# Editing a nanobody against a bacterial SCP orthologue domain

The target is a bacterial SCP orthologue domain-containing protein.

Target sequence: MRDQEVLEEVKSTLALLTAKAPGRAIEVRVPPYAAVQCGDGPTHTRGTPANVIEMNAPTWLALAKGEINWADALINGDIIASGVRADLSEYLPLRIQS

Starting nanobody, numbered sequentially along the chain: QVQLVESGGGSVQAGGSLRLSCAASGSTFIFIPFGWYRQAPGKQRELVAAISRNGRTLYADFVKGRFTISRDNAKNTVYLQMNSLKPEDTAVYYCKAMEDDDGRIIDAPEYWGQGTQVTVSS

Predicted starting complex, target first:
């Protein structure tokens, strides 16, 4: 059973990421909750995204809040990133206000 | 589908204030995320402010506390209160709906408004 609070936080923060980085160049997956596309660039590869990022919800939420940084999460193996443009470091942290 | 109409733009002297409105129509307006963007001549469209479904907000660094995004779900309207306006704020301002009726986060041209001009003279 998925946690509805986690689902809302993942969807809300991913929506703010797409606001900050509009586009369809990168697919960001946070299973089992959500996936979005973001970042400016080529978008014509519909069946196989050229740039894919995958992580679990605790990792994504920590990155969004600035509790961990992108480079450390990659080194620790918390992020699976494939593609030359699969990098969210310039958009993080989101600096969300409540 | 969602239809967005911006209003409240105009000309103002530096230091002045404007309140932009984005009236949304459609059966699923409430509880979706929205963003305000701007585009000056010869520049790319850039984020100004965004508000998530649960009311969380973020602002571009250049805002520096001068602008406030808010929403009134009873009126199907998202607002951008702009204070302490500067000439560099001159741009066309657009609002954007960020989810479709199925709750998917979207980036498609039909979910943008037509824009409202803001001109700040020195």
């Amino acid at each position: 059973m998925r946690d509805q609070e986690v689902l809302e936080e993942v969807k809300s923060t991913l929506a703010l990421l797409t606001a900050k980085a509009p586009g369809r160049a990168i697919e960001v997956r946070v299973p089992p909750y959500a996936a979005v596309q973001c970042g400016d660039g080529p978008t014509h590869t519909r069946g196989t995204p050229a740039n894919v990022i995958e992580m679990n919800a605790p990792t994504w939420l920590a990155l969004a809040k600035g509790e961990i940084n992108w480079a450390d999460a990659l080194i620790n193996g918390d992020i699976i990133a494939s593609g030359v443009r699969a990098d969210l470091s310039e958009y993080l942290p989101l600096r969300i206000q409540s | 589908q969602v239809q967005l109409v911006e209003s409240g733009g105009g000309s103002v002297q530096a230091g002045g204030s404007l309140r932009l409105s984005c009236a949304a129509s459609g059966s699923t307006f409430i509880f979706i995320p929205f963003g305000w963007y701007r585009q000056a001549p010869g520049k790319q469209r850039e984020l100004v402010a965004a508000i998530s479904r649960n009311g969380r907000t973020l602002y571009a660094d250049f805002v520096k506390g001068r602008f406030t995004i808010s929403r009134d779900n009873a009126k199907n309207t998202v607002y951008l209160q702009m204070n302490s306006l500067k000439p560099e704020d001159t741009a066309v301002y657009y609002c954007k709906a960020m989810e479709d009726d199925d709750g998917r986060i979207i980036d498609a041209p039909e979910y943008w408004g037509q824009g409202t001009q803001v001109t700040v003279s020195s």

All structures and binding outcomes here are computed, and none comes from an assay.

## Trial 1: I105K

Binder Ile105, in CDR3, lies against the target's Ala15, Thr18 and Val36. With I105K, predicted affinity falls sharply, and the starting design remains the current lead. The variant cannot be placed reliably on the target, so its contacts are unknown. A charged amine is probably a poor fit for this largely nonpolar patch, especially with target Lys11 and Arg24 nearby.

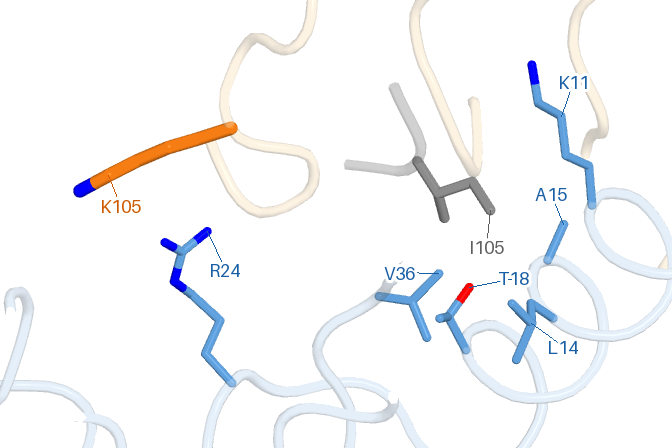
I105K laid onto the earlier design's pose near target Ala15, Thr18 and Val36, with the old side chain gray, the new one orange and target residues blue. In every panel, a dashed line is a polar contact in that particular model; only those that persist from model to model count as bonds in the text.

## Trial 2: S52R

Ser52, in the binder's CDR2, rests against Ser12 and Leu16 of the target helix. S52R scores far below the current lead and is dropped. No dependable binding mode emerges. The likeliest explanation is that a long, charged arginine cannot be accommodated so close to the helix.

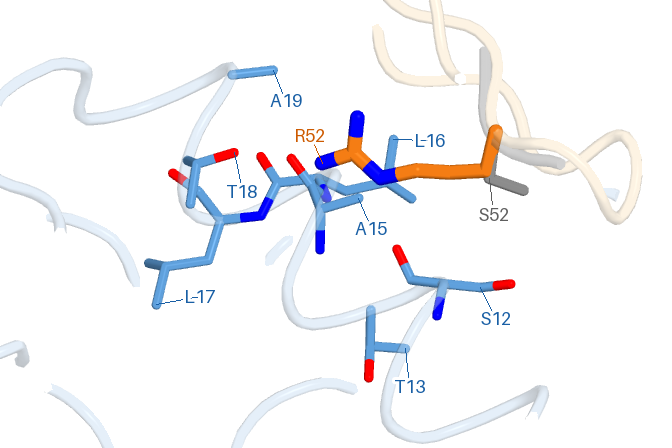
S52R laid onto the earlier design's pose, beside target Ser12 and Leu16.

## Trial 3: N54T/R56L/L58F

In CDR2, Asn54 grazes target Glu9 and Ser12, Arg56 forms a salt bridge with Glu9 and leans on Ile96, and Leu58 contacts Leu16. N54T/R56L/L58F is predicted to diminish binding greatly and is discarded. The modelled complex is too uncertain to interpret. Losing the salt bridge or crowding Leu16 with a ring could each contribute, but this trial cannot separate the three edits.

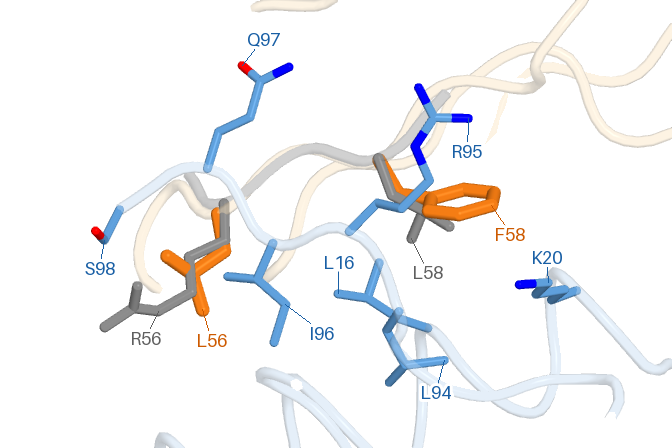
R56L and L58F near target Leu16, Lys20 and Ile96.

## Trial 4: R56G

R56G alone removes the binder side chain that reaches target Glu9 and Ile96. Predicted affinity decreases steeply, leaving the starting design in place. Again there is no trustworthy docked structure. Glycine gives up the charge pair and the nonpolar contact together, and may also loosen the loop, so the result need not mean that arginine itself is required.

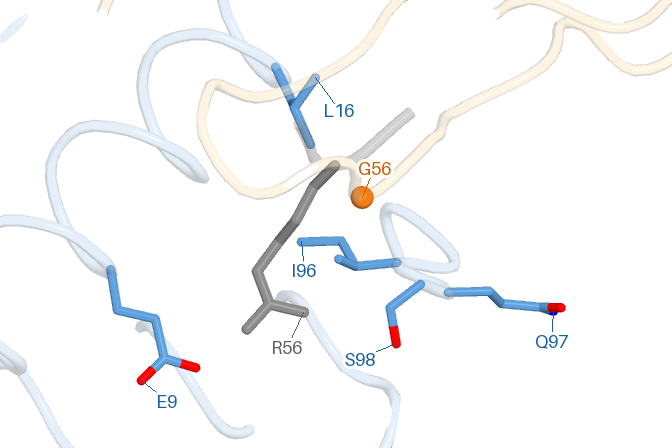
R56G near target Glu9 and Ile96.

## Trial 5: R104F

Arg104, in the binder's CDR3, has no consistent contact with the target. R104F raises predicted affinity substantially and becomes the current lead.

Phe104 lies along target Pro31, Pro32, Tyr33, Ala34 and Ala35, with a main-chain hydrogen bond to Ala35. The rest of CDR3 shifts: Asp100 forms a salt bridge with target Lys11, which Asp101 and Ile106 also engage, while Ile105 leaves Thr18 and Val36 and Met98 leaves Ala19. The gain could come from the ring, or from removing an arginine that kept the loop from settling near the target's basic residues.

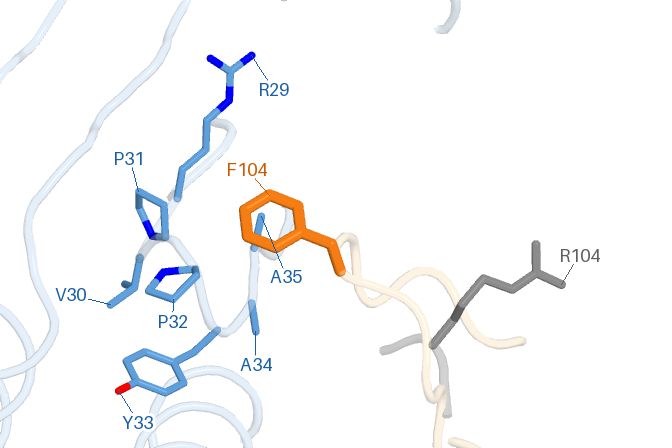
R104F, with the old binder laid onto the new pose, beside target Pro31 through Ala35.

## Trial 6: P33L/F34M/D100E

In the binder's CDR1, Pro33 touches target Ala15 and Phe34 makes no regular contact, while Asp100 in CDR3 pairs with Lys11. P33L/F34M/D100E scores far above the current lead, and all three edits carry forward.

Leu33 covers both Ala15 and Leu16, Glu100 keeps the salt bridge, and Met34 stays off the target. An unfavorable approach of binder Arg53 to Lys11 also disappears. Broader nonpolar coverage of the helix is a plausible cause, though no edit is tested alone.

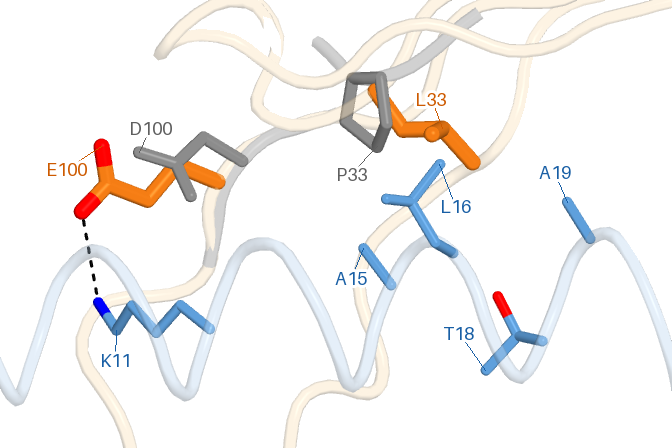
P33L and D100E near target Lys11, Ala15 and Leu16.

## Trial 7: S52T/R53N

Binder Ser52 now touches target Ser12, and Arg53 forms a salt bridge with Glu8. With S52T/R53N, predicted affinity is essentially unchanged, so the current lead stays. Thr52 reaches Leu16 as well as Ser12, whereas Asn53 only brushes Ser12. Either the Glu8 bridge is worth little, or small gains, including binder Ile32 on Ala15 and Leu33 on Ala19, offset its loss.

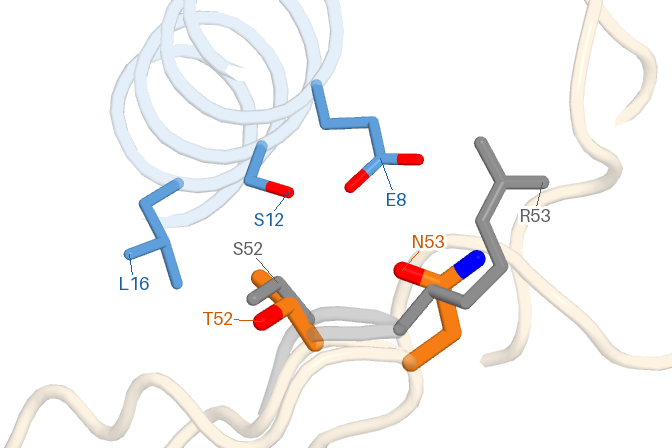
S52T and R53N near target Glu8, Ser12 and Leu16.

## Trial 8: I32Y/T57Q

Ile32 in CDR1 sits against target Lys11, and Thr57 in CDR2 hydrogen-bonds to the backbone of Gln97. I32Y/T57Q is expected to hurt binding and is not kept. Gln57 retains the main-chain pairing and lies against Gln97 but lacks threonine's additional hydrogen bond. Tyr32 has no lasting contact, and binder Glu100 loses its bridge to Lys11. Disruption around that lysine may explain the decline, though either edit could be responsible.

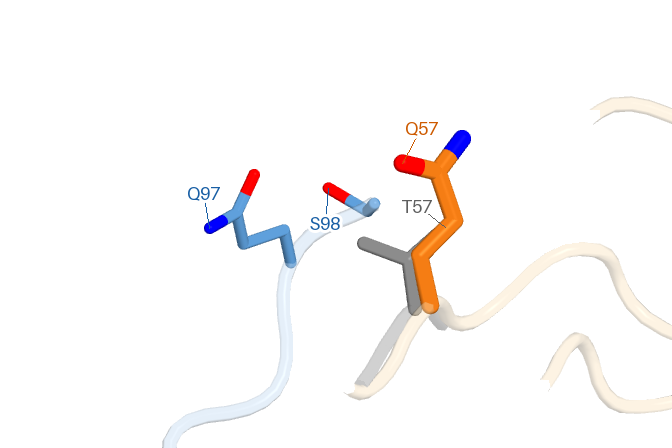
T57Q beside target Gln97 and Ser98.

## Trial 9: I32T/N54R

Binder Ile32 contacts target Lys11, while Asn54 rests on Glu8 and hydrogen-bonds to Glu9 and Ser12. I32T/N54R brings a large fall in predicted affinity, and the current lead stands. Thr32 only skims Ala15. Arg54 still touches Glu8, but loses both hydrogen bonds and forms no salt bridge despite the neighboring acids. Both positions give up contacts, so the loss may be shared.

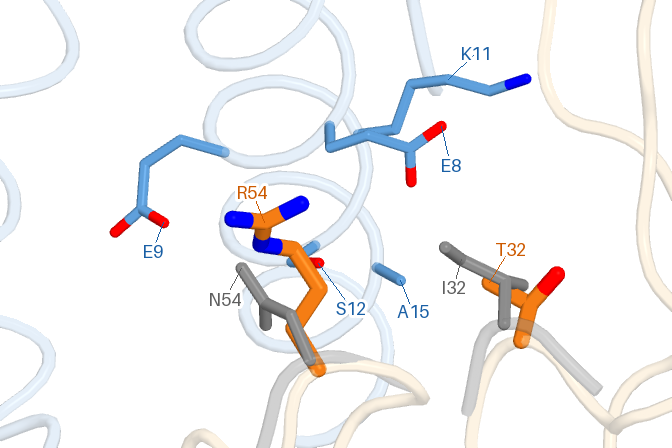
N54R and I32T near target Glu8, Glu9, Lys11, Ser12 and Ala15.

## Trial 10: L33Y/R53H/R56Y

On the binder, Leu33 covers target Ala15 and Leu16, Arg53 pairs with Glu8, and Arg56 meets Glu9 and Ile96. L33Y/R53H/R56Y scores about level with the current lead and is not adopted. Tyr33 extends to Ala19, and His53 leaves the interface. Tyr56 hydrogen-bonds to Glu9 and lies against Thr13, Ile96 and Ser98. The wider aromatic contacts may compensate for the lost salt bridges, or those bridges may simply matter little.

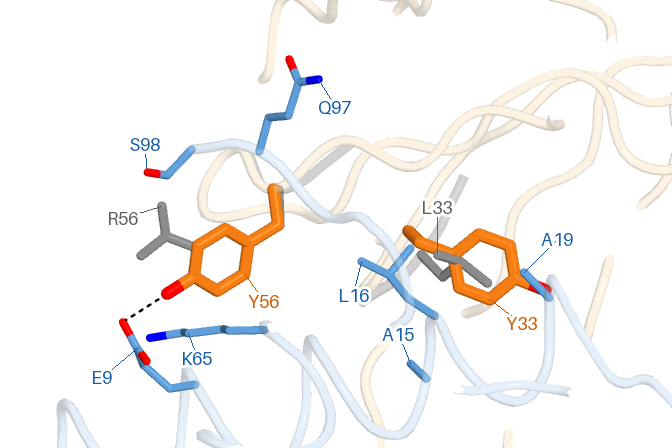
R56Y and L33Y near target Glu9, Ala15, Leu16, Ala19 and Ser98.

## Trial 11: R56T

R56T shortens the binder side chain that bridges to target Glu9 and touches Ile96. Predicted affinity holds about steady, and the current lead is retained. Thr56 contacts Leu16 and Ile96, although binder Asn54 loses its hydrogen bonds to Glu9 and Ser12. The salt bridge therefore looks dispensable here. Threonine keeps a nonpolar contact that glycine could not supply, but glycine was also tried in an earlier, possibly less forgiving design.

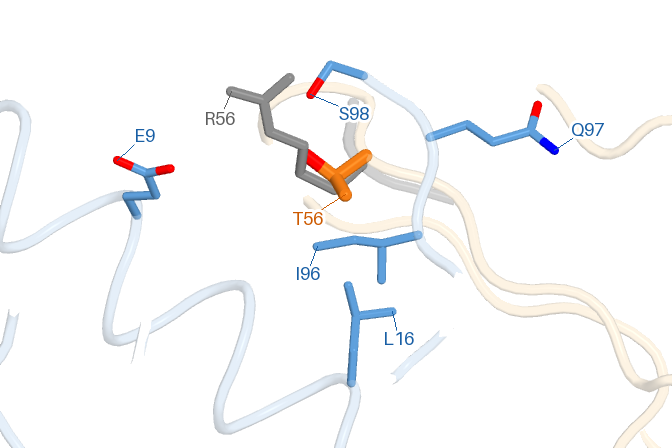
R56T near target Glu9, Leu16 and Ile96.

## Trial 12: S52L/R56E

Binder Ser52 touches target Ser12, and Arg56 engages Glu9 and Ile96. S52L/R56E is expected neither to help nor to hurt appreciably, and is set aside. Leu52 spans Ser12 and Leu16, which suggests that arginine's trouble at this position was its charge or greater length. Glu56 still touches Ile96, while binder Asn54 loses its contacts. Tolerance of a charge reversal is further evidence that the Glu9 bridge is optional.

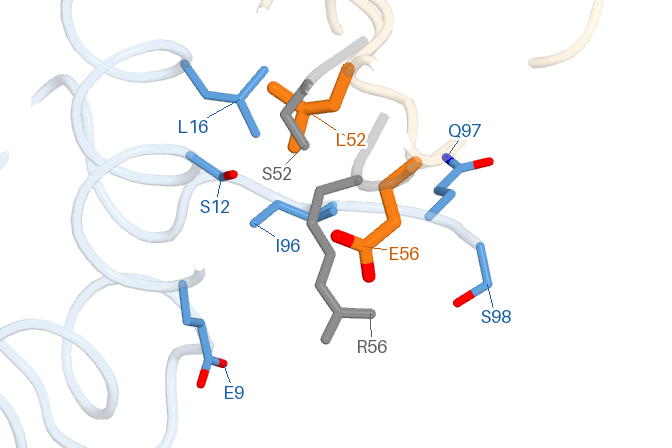
R56E and S52L near target Glu9, Ser12, Leu16 and Ile96.

## Trial 13: R53Y/I106Y

Binder Arg53 pairs with target Glu8. Ile106, in CDR3, contacts Lys11, Ala34 and Val36 and makes a main-chain hydrogen bond with Ala35. R53Y/I106Y leaves predicted affinity much where it was, so neither edit is kept. Tyr53 has no stable contact, and Tyr106 lies against Ala35 and Val36 without the hydrogen bond. The contacts do not clearly explain why these losses cost so little.

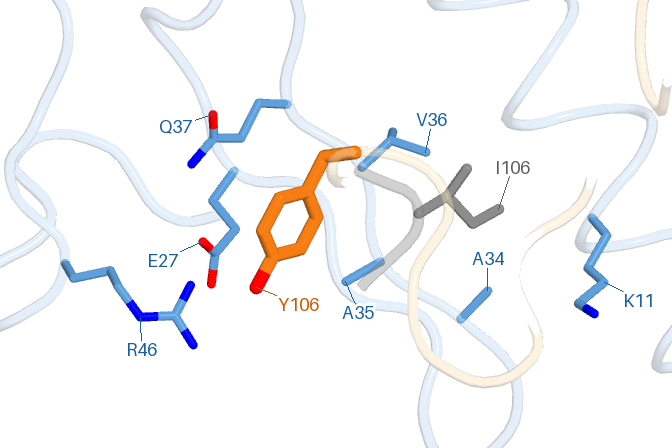
I106Y near target Lys11, Ala34, Ala35 and Val36.

## Trial 14: T57S/F104G

Binder Thr57 bonds to the backbone of target Gln97, and Phe104 lies along Pro31 through Ala35. With T57S/F104G, predicted affinity increases, and this variant becomes the current lead.

Ser57 preserves the bonds to Gln97, while Gly104 only grazes Ala34 and Ala35. Binder Leu58 loses contact with Lys20 and Leu94, and Asp61 loses its salt bridge to Arg95, so the contacts do not account for the gain. Glycine may let CDR3 adopt a more comfortable shape, though serine could contribute too. Since the ring proves dispensable, the benefit in trial 5 may have come mainly from removing arginine.

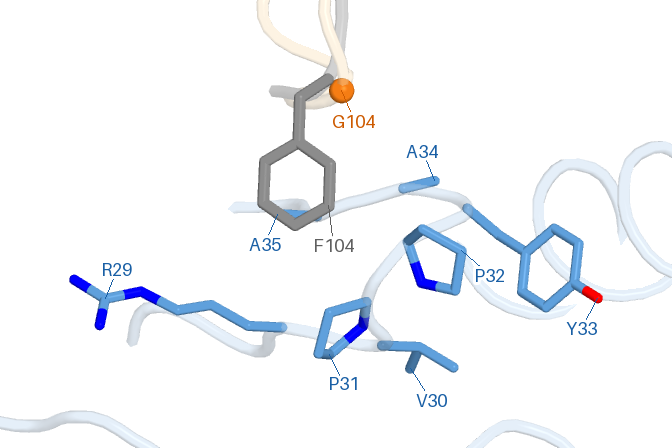
F104G beside target Pro31 through Ala35.

## Trial 15: R53Y

In the current lead, binder Arg53 pairs with target Glu8 but also sits near the like-charged Lys11. R53Y scores about the same and is not carried forward. Tyr53 makes no persistent contact, so attraction and repulsion vanish together and may roughly cancel.

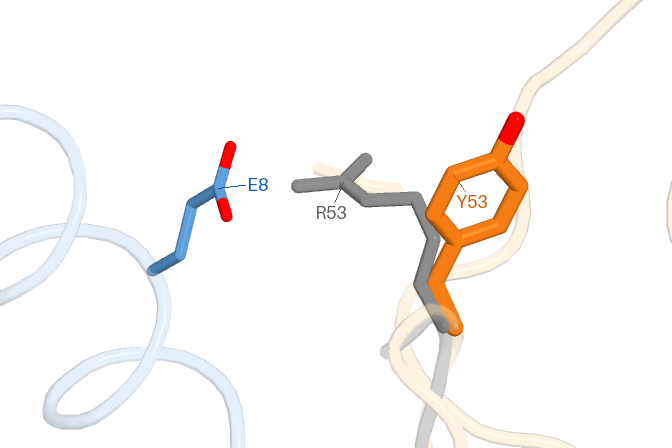
R53Y near target Glu8.

## Trial 16: R56L/E100D

Binder Arg56 contacts target Glu9 and Ile96, and Glu100 both lies against Lys11 and pairs with its charge. R56L/E100D makes little difference to predicted affinity, and the current lead remains. Leu56 keeps the Ile96 contact, and Asp100 keeps both interactions with Lys11. Either acid seems adequate, pointing to the CDR1 edits as the likelier source of the gain in trial 6. Leucine's acceptability here also cautions against blaming it alone for trial 3.

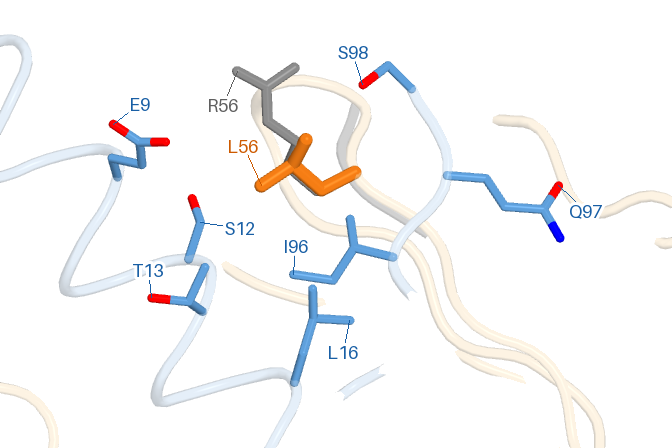
R56L near target Glu9, Leu16 and Ile96.

## Trial 17: R53S/R56L/M98L

Binder Arg53 and Arg56 bridge to target Glu8 and Glu9, respectively, and Met98 in CDR3 lightly touches Ala15 and Thr18. R53S/R56L/M98L scores on a par with the current lead and does not replace it. Ser53 is out of contact, Leu56 stays on Ile96, and Leu98 is as peripheral as methionine was. Both bridges disappear at no evident cost, suggesting that the interface depends little on these two acids.

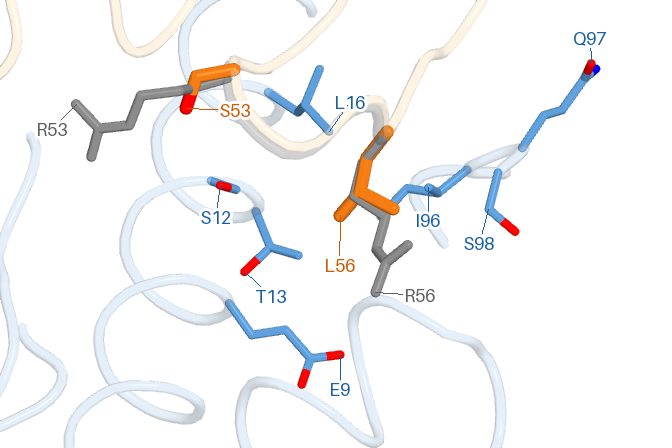
R56L and R53S, with target Glu9, Ser12, Leu16 and Ile96.

## What the target asks of a binder

The best design overall comes from trial 14 and differs from the start by P33L/F34M/T57S/D100E/R104G. Its modelled interface is confident, and its predicted affinity is far higher than that of the starting nanobody.

Final sequence: QVQLVESGGGSVQAGGSLRLSCAASGSTFIFILMGWYRQAPGKQRELVAAISRNGRSLYADFVKGRFTISRDNAKNTVYLQMNSLKPEDTAVYYCKAMEEDDGGIIDAPEYWGQGTQVTVSS

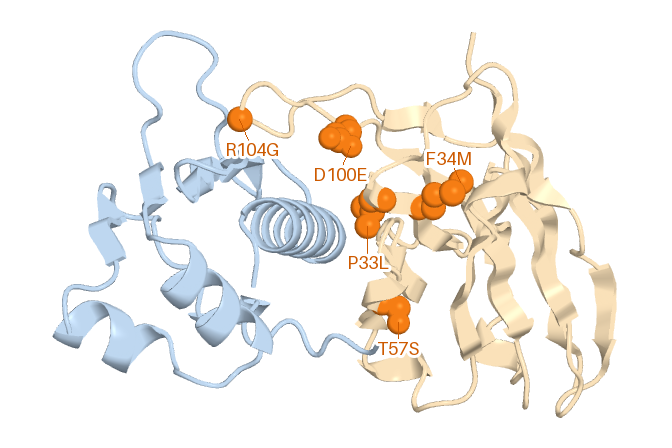
The whole final complex, with the target pale blue, the binder pale orange and side chains that differ from the start as orange spheres.

The predictions favor nonpolar coverage of the target helix at Ala15, Leu16 and Ala19, supplied by binder Ile32, Leu33, Leu47 and Leu58, with Tyr37 bonding to the Ala19 backbone. Binder position 52 accepts serine, threonine or leucine, and an acid at 100 suits target Lys11.

Main-chain hydrogen bonds hold the flanks: binder 57, with serine or threonine, pairs with target Gln97, and Ile106 pairs with Ala35 while touching Val36. Binder Asp107 adds a salt bridge to Arg24, though it was never varied. Position 104 does better with glycine or phenylalanine than with arginine. Position 53 is permissive, and in the improved designs so is 56, where every tolerated side chain still reaches target Ile96.

The predictions argue against arginine at binder 52, lysine at 105 and glycine at 56, each tested on the starting design. Ile32 and Asn54 are also best retained, since every variant that changed either scored lower, although always alongside other edits. Salt bridges to target Glu8 and Glu9 appear to matter less than a close fit to the helix.